Side-chain preferences of a nanobody designed against a UPF0102 protein

An isoleucine in a target loop lay at the centre of the binding site, presenting both a hydrophobic side chain and a backbone available for hydrogen bonding. The target was the UPF0102 protein ADN00_15205 from Chloroflexota, and the binder was a 124-residue nanobody, numbered sequentially along its chain. All structures and binding effects described here were computed, and none was measured experimentally.

Target sequence: MKRTKQQTGRIGEQLAADFLTRQGFEIAGRNVRTSSGEIDLLARRGDLLVFVEVKTRTSTRFGFPEEAITPKKMARMMACAEEYLQNHAECDQEWRLDVISILAENSRNDPQIEWFENVFS

Starting nanobody: QVQLQESGGGLVQAGGSLRLSCAASEHYDSVFVMGWFRQAPGKEREFVAAILWNGRNTYYADSVKGRFTISRDNAKRTQYLQMSSLKPEDTAVYYCAAGEDLLSRRVPEGYDYWGQGTQVTVSS

In silico complex, binder last:
């Protein structure tokens, strides 16, 4: 049973979606697949479209590669976003890439959410 | 290979200001975050501030918020740490660093390239 990894990711994605909704965004898509990869969340507020990478951690330990946000990862997200925009007529609007990091420890602590806005230009 | 070179350290009275500079020798293809760390005698190297390659996203340790400002001049491949309202507890060797991972910006292990350090001494 791969519950911990997949369950943690889905919990983190829902926490990120709820957080964005509280910031006034509408969730326009989840787990959007493209030939270049997957977009975790797509959110909209007015004329702004935001492509969101969600990173969920269960500990404060450094060094898990799958938790990294690097230029290579952001370039892949850019390719996904551009492919999405090419395939949707509404794509003549302002857009950006965001990262939401969620620390969801096994302890009683509330999940800690960190929002990195417009991290790639 | 990226080489980082710090400058601007020195002796300053409490309440004073200093500006540290960190110049990179070449293009930053694999670098996403630039950071400053400091190490006082007998203490671990601690995070001070970081800035993303885009020059807009900045992050600070709580102990320096409101007093220190990190910035970047893209054309000169140089980042700066403006330190104001300096306190004796800011005395340390300050290190410039560059790394790939935004989420590891607060730990030394997240950085692949380091300067040699510059001493900042704040007298009472």
């Amino acid at each position: 049973m791969k519950r911990t990894k997949q369950q943690t990711g889905r919990i983190g994605e829902q926490l990120a979606a709820d957080f964005l909704t509280r910031q006034g965004f509408e969730i326009a898509g989840r787990n959007v697949r493209t030939s270049s990869g997957e977009i975790d969340l797509l959110a909209r507020r007015g004329d702004l479209l935001v492509f969101v990478e969600v990173k969920t951690r269960t500990s404060t330990r450094f060094g898990f590669p799958e938790e990294a946000i690097t230029p290579k990862k952001m370039a892949r997200m850019m390719a996904c976003a551009e492919e999405y925009l090419q395939n949707h007529a509404e794509c003549d609007q302002e857009w950006r890439l965001d990262v939401i990091s969620i620390l969801a420890e096994n302890s009683r602590n509330d999940p800690q959410i960190e929002w990195f806005e417009n991290v790639f230009s | 290979q990226v080489q980082l070179q710090e400058s601007g350290g020195g002796l300053v009275q409490a309440g004073g200001s200093l500006r540290l500079s960190c110049a990179a020798s070449e293009h930053y293809d694999s670098v996403f975050v630039m950071g400053w760390f400091r190490q006082a005698p007998g203490k671990e190297r601690e995070f001070v501030a970081a800035i993303l390659w885009n020059g807009r996203n900045t992050y600070y340790a709580d102990s320096v918020k409101g007093r220190f400002t990190i910035s970047r001049d893209n054309a000169k491949r140089t980042q700066y740490l403006q330190m104001s309202s300096l306190k004796p507890e800011d005395t340390a060797v300050y290190y410039c660093a560059a790394g790939e991972d935004l989420l590891s910006r607060r730990v030394p292990e997240g950085y692949d390239y380091w300067g040699q350090g510059t001493q900042v001494t704040v007298s009472s």

The nanobody's CDR3 ran past that isoleucine, target I69, towards the strand bearing E114 and F116. CDR1 met the helix carrying target P71 and M74, and CDR2 faced the target's C-terminal residues. Each mutant of the nanobody was compared with the template, the best design up to that point.

F32M, in CDR1, was predicted to be damaging. F32 had packed against target I69, T70, P71 and M74, whereas the mutant could not be placed with confidence. A flexible methionine may have filled this patch less well than a flat ring.

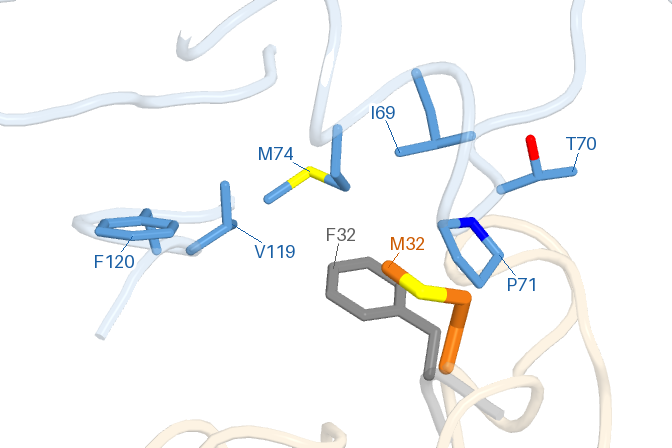
F32M beside target I69, T70, P71 and M74, with the old side chain gray, the new one orange and target residues blue. Only one of the repeated predictions is pictured each time, with dashes for its possible hydrogen bonds; some don't hold up in repeat predictions, and the text doesn't count them.

F32W combined with E100T in CDR3 was inferior by the score. No reliable pose emerged. Tryptophan may have been too bulky for the patch, although E100, which had grazed target I69, T70 and P71, could also have contributed.

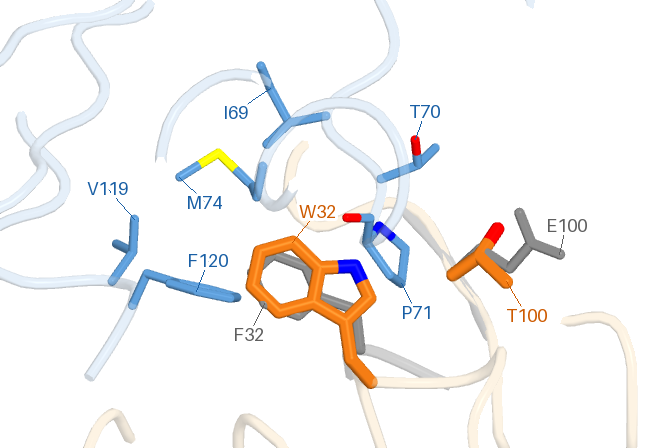
F32W and E100T near target I69, T70 and P71.

Y28T in CDR1 with R105L in CDR3 was predicted to be advantageous, and became the template. Position 28 had no stable contact in either form. Leucine retained the packing of R105 on target F116, while the salt bridge to target E114 passed to the neighbouring R106. Binder L102 gained target V99, and N57 hydrogen-bonded to the backbone of target N118, although F32 lost target I69 and W53 lost target F120. The two arginines may have shared out one role, but neither mutation was tested alone.

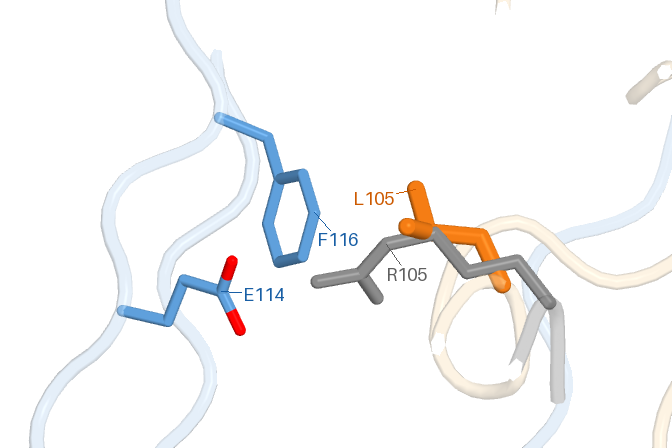
R105L beside target E114 and F116.

R56V, in CDR2, was predicted to be tolerated, with essentially no change, and was not retained. The arginine only brushed target S121 in this template, so little was presumably lost when valine made no lasting contact.

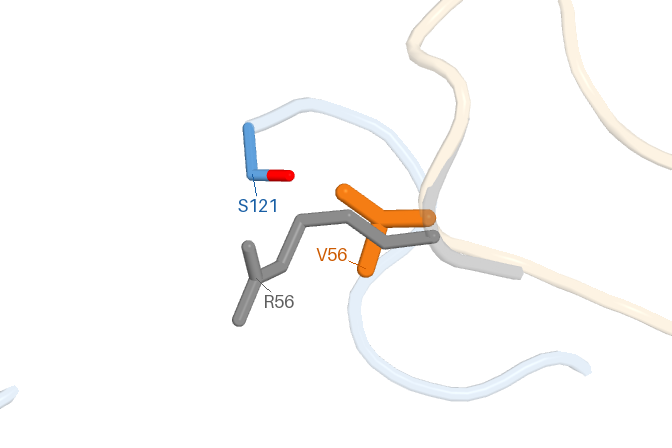
R56V near target S121.

Pairing L52Y in CDR2 with L103F in CDR3 gave a mutant far inferior by the score. L52 had rested on target V119, and L103 on target K55, I69 and F116. Either aromatic ring could have crowded its site, but the pose was too uncertain to tell.

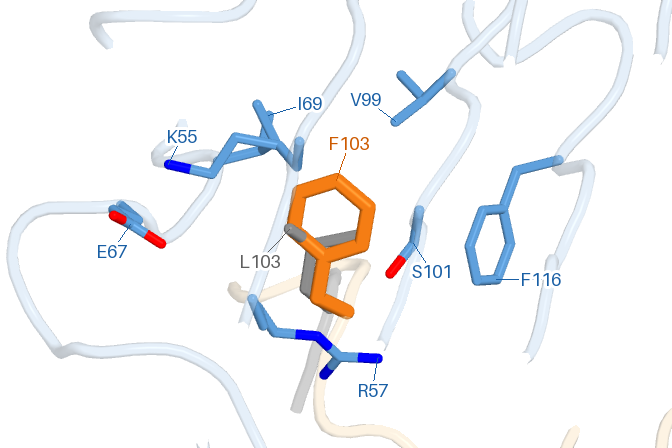
L103F among target K55, I69 and F116.

By the score, S104A in CDR3 was superior, and it was carried forward. Serine had scarcely reached target F62, whereas alanine packed against it. Removing the hydroxyl probably gave the aromatic ring a more suitable, nonpolar neighbour.

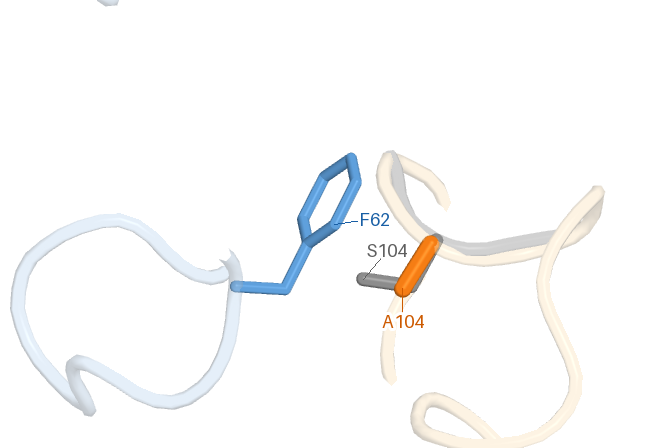
S104A beside target F62.

L102G, in CDR3, was predicted to be severely damaging. The leucine had formed a backbone-to-backbone hydrogen bond with target I69 and packed among I69, V99, F116 and V119. The glycine mutant had no dependable pose, plausibly because it emptied this hydrophobic site and loosened the loop.

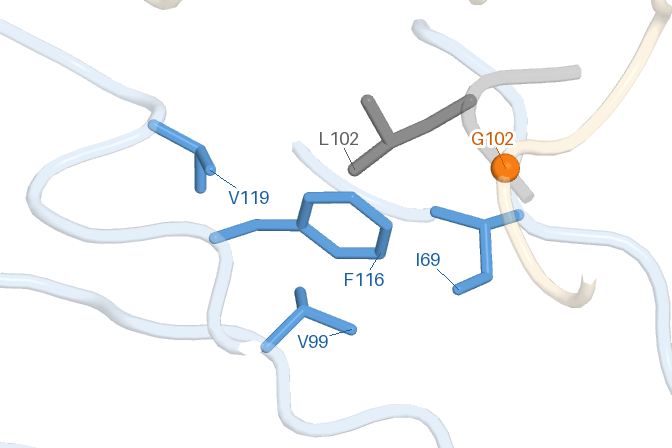
L102G among target I69, V99, F116 and V119.

L102F was far inferior by the score. The ring still touched target I69, V99 and F116, but not V119, and the backbone hydrogen bond disappeared. Binder D101 also lost its bond to the I69 backbone and E100 left target T70, although W53 gained target V119. The larger side chain apparently displaced the loop, suggesting that shape mattered as well as hydrophobicity.

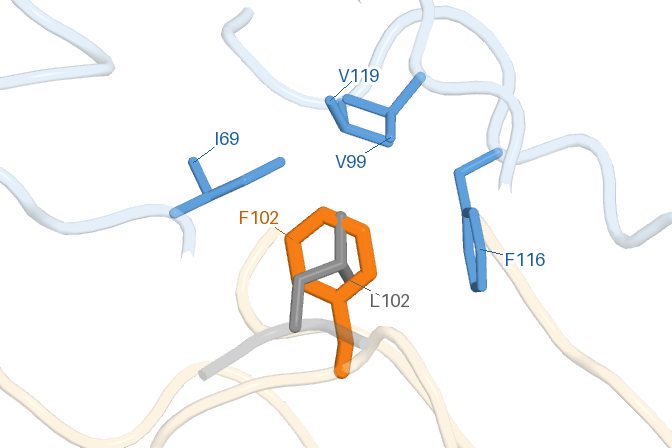
L102F among target I69, V99, F116 and V119.

For L103I, the prediction was one of severe damage. Isoleucine kept target K55, reached target R57 and made a backbone hydrogen bond to target S101, but gave up target I69 and F116. Branching closer to the backbone may have prevented it from lying as leucine had.

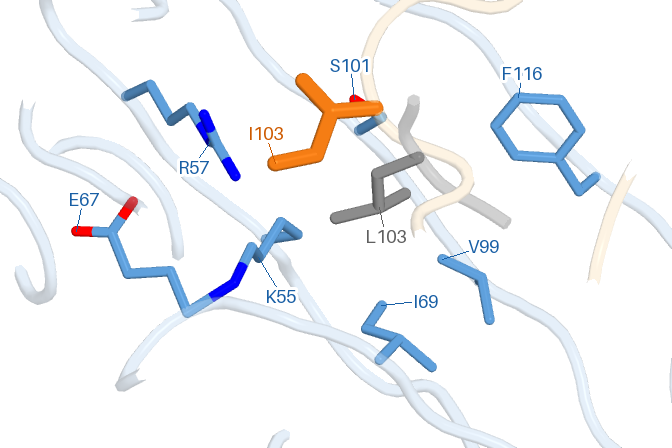
L103I among target K55, R57, I69, S101 and F116.

N54F in CDR2 together with G99T in CDR3 was superior by the score and supplied the next template. N54 had only skimmed target N118, V119 and S121. Phenylalanine packed against target P71 and F120, and its backbone hydrogen-bonded to that of S121. Binder F32 regained target I69, while R56 lost a hydrogen bond to target S121 and L103 lost target F116. Position 99 stayed clear of the target, making the new ring the likelier cause, though an effect of threonine on loop shape could not be excluded.

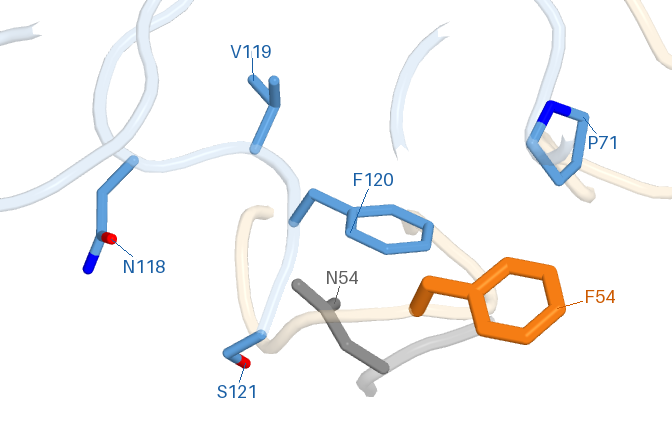
N54F beside target P71, F120 and S121.

The combination of F32Y and L102S was predicted to be highly damaging. It yielded no trustworthy pose. Each mutation brought a hydroxyl into a largely nonpolar site, and serine also removed most of the side chain that had met target I69, V99, F116 and V119.

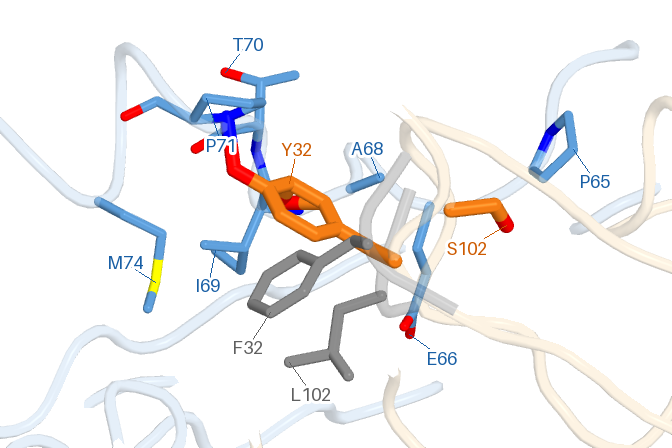
F32Y and L102S near target I69, T70, P71 and M74.

L103T with G110S, both in CDR3, scored as far inferior. Threonine touched target I69, S101 and F116 but left K55, and serine packed on target F62, which glycine had merely grazed. In the binder, F32 and F54 both lost target F120, and F54 lost its backbone bond to S121. Like isoleucine, threonine branches near the backbone, although G110S may have shared responsibility.

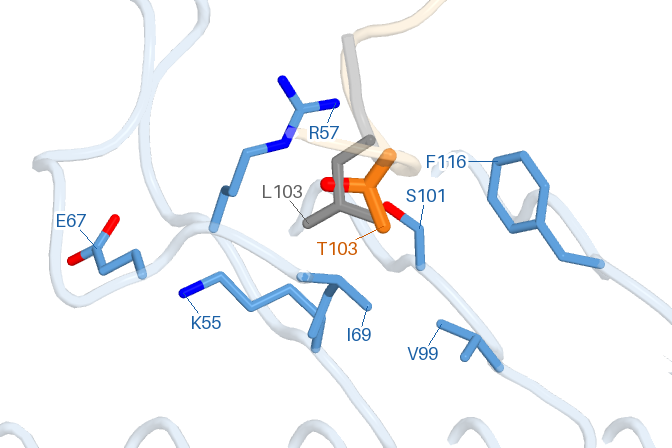
L103T among target K55, I69, S101 and F116.

F32T together with L102F was likewise compared with the template and was far inferior by the score. Its binding mode was unresolved. Threonine removed the ring that had spanned target I69, T70, P71, M74 and F120, but L102F had been damaging alone and might have sufficed.

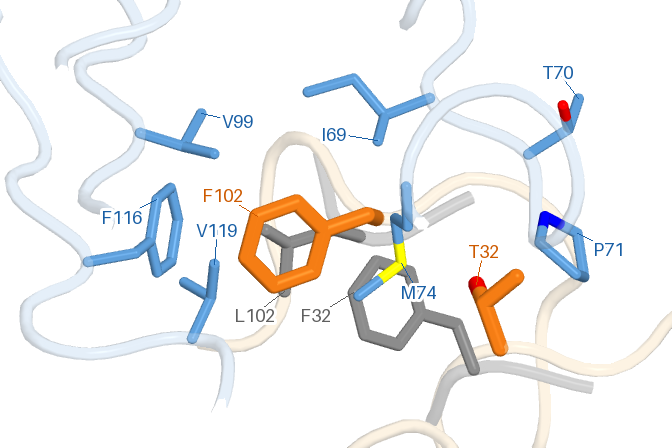
F32T and L102F near target I69, P71, V99 and F116.

D29G in CDR1 with L105M in CDR3 was predicted to be tolerated, scoring about level with the template, which was kept. Position 29 remained in marginal contact with target P71. Methionine packed on target F116, which leucine by then only brushed, without an evident net benefit.

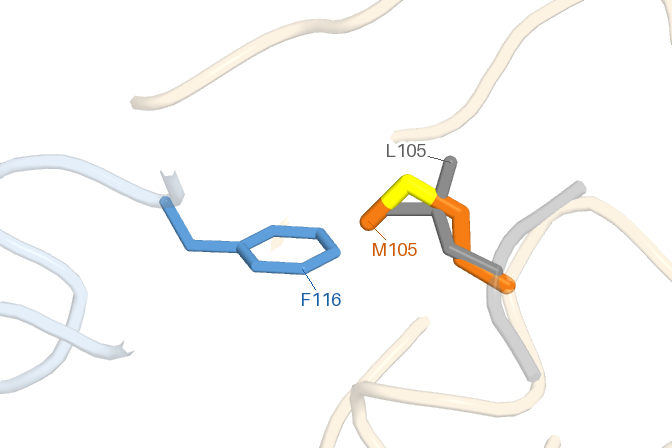
L105M beside target F116.

S30H in CDR1 and D101W in CDR3 were jointly predicted to be very damaging. S30 had been peripheral, near target P71, whereas D101 had packed on target A68 and hydrogen-bonded to the I69 backbone. Replacing its carboxylate with a bulky indole was the more plausible cause, but no credible pose was available to confirm this.

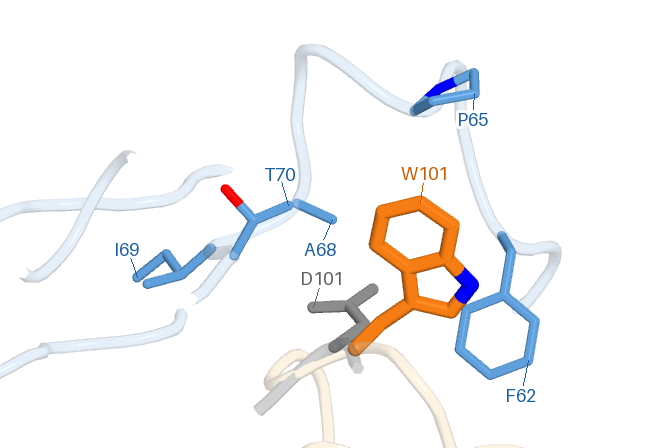
D101W near target A68, I69 and T70.

D29N in CDR1 with N57S in CDR2 proved far inferior by the score. The mutant's placement was again uncertain. D29 had made little contact, while N57 had hydrogen-bonded to the backbone of target E117, which the shorter serine may have been unable to reach.

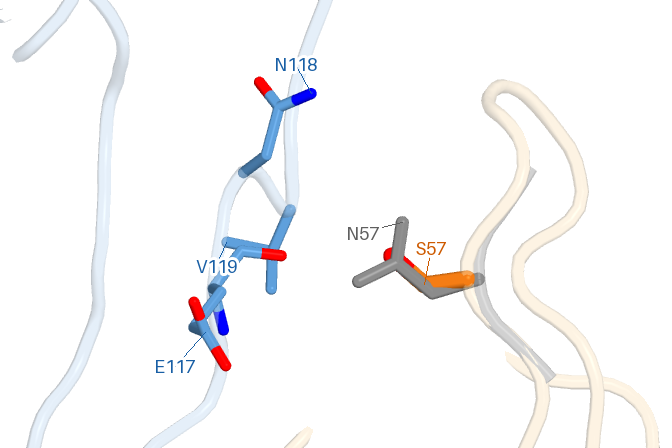
N57S beside target E117, N118 and V119, with the mutant laid onto the template's pose.

The best design overall carried Y28T, N54F, G99T, S104A and R105L. It was far superior to the starting nanobody by the score, and its interface was predicted with moderate confidence.

Final nanobody: QVQLQESGGGLVQAGGSLRLSCAASEHTDSVFVMGWFRQAPGKEREFVAAILWFGRNTYYADSVKGRFTISRDNAKRTQYLQMSSLKPEDTAVYYCAATEDLLALRVPEGYDYWGQGTQVTVSS

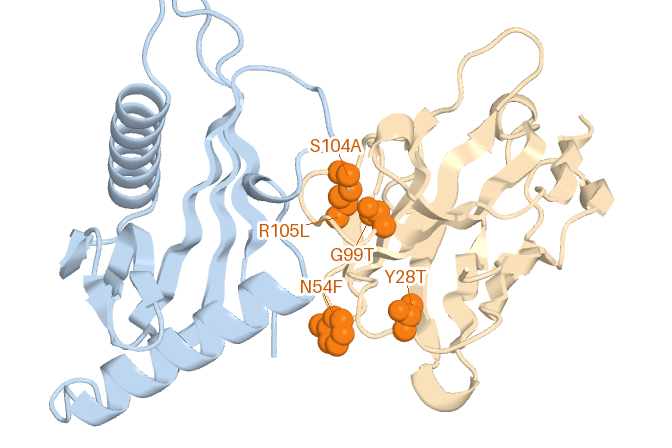
The final complex, with the target pale blue, the nanobody pale orange and side chains differing from the start as orange spheres.

The predictions favoured a closely fitted hydrophobic core around target I69. In the binder, this meant leucine at 102 and 103, with D101 and the backbone of L102 hydrogen-bonding to the I69 backbone. Phenylalanine was preferred at 32, against target P71 and M74, and alanine over serine at 104, against target F62. Evidence from paired mutations also supported phenylalanine at 54 beside target F120, asparagine at 57 for the target E117 backbone, and a nonpolar residue at 105 with R106 meeting target E114. Positions 29 and 56 appeared more permissive. The models argued against shrinking or enlarging L102, placing β-branched residues at 103 or replacing F32, and, less directly, against bulky aromatics at 52, 101 and 103.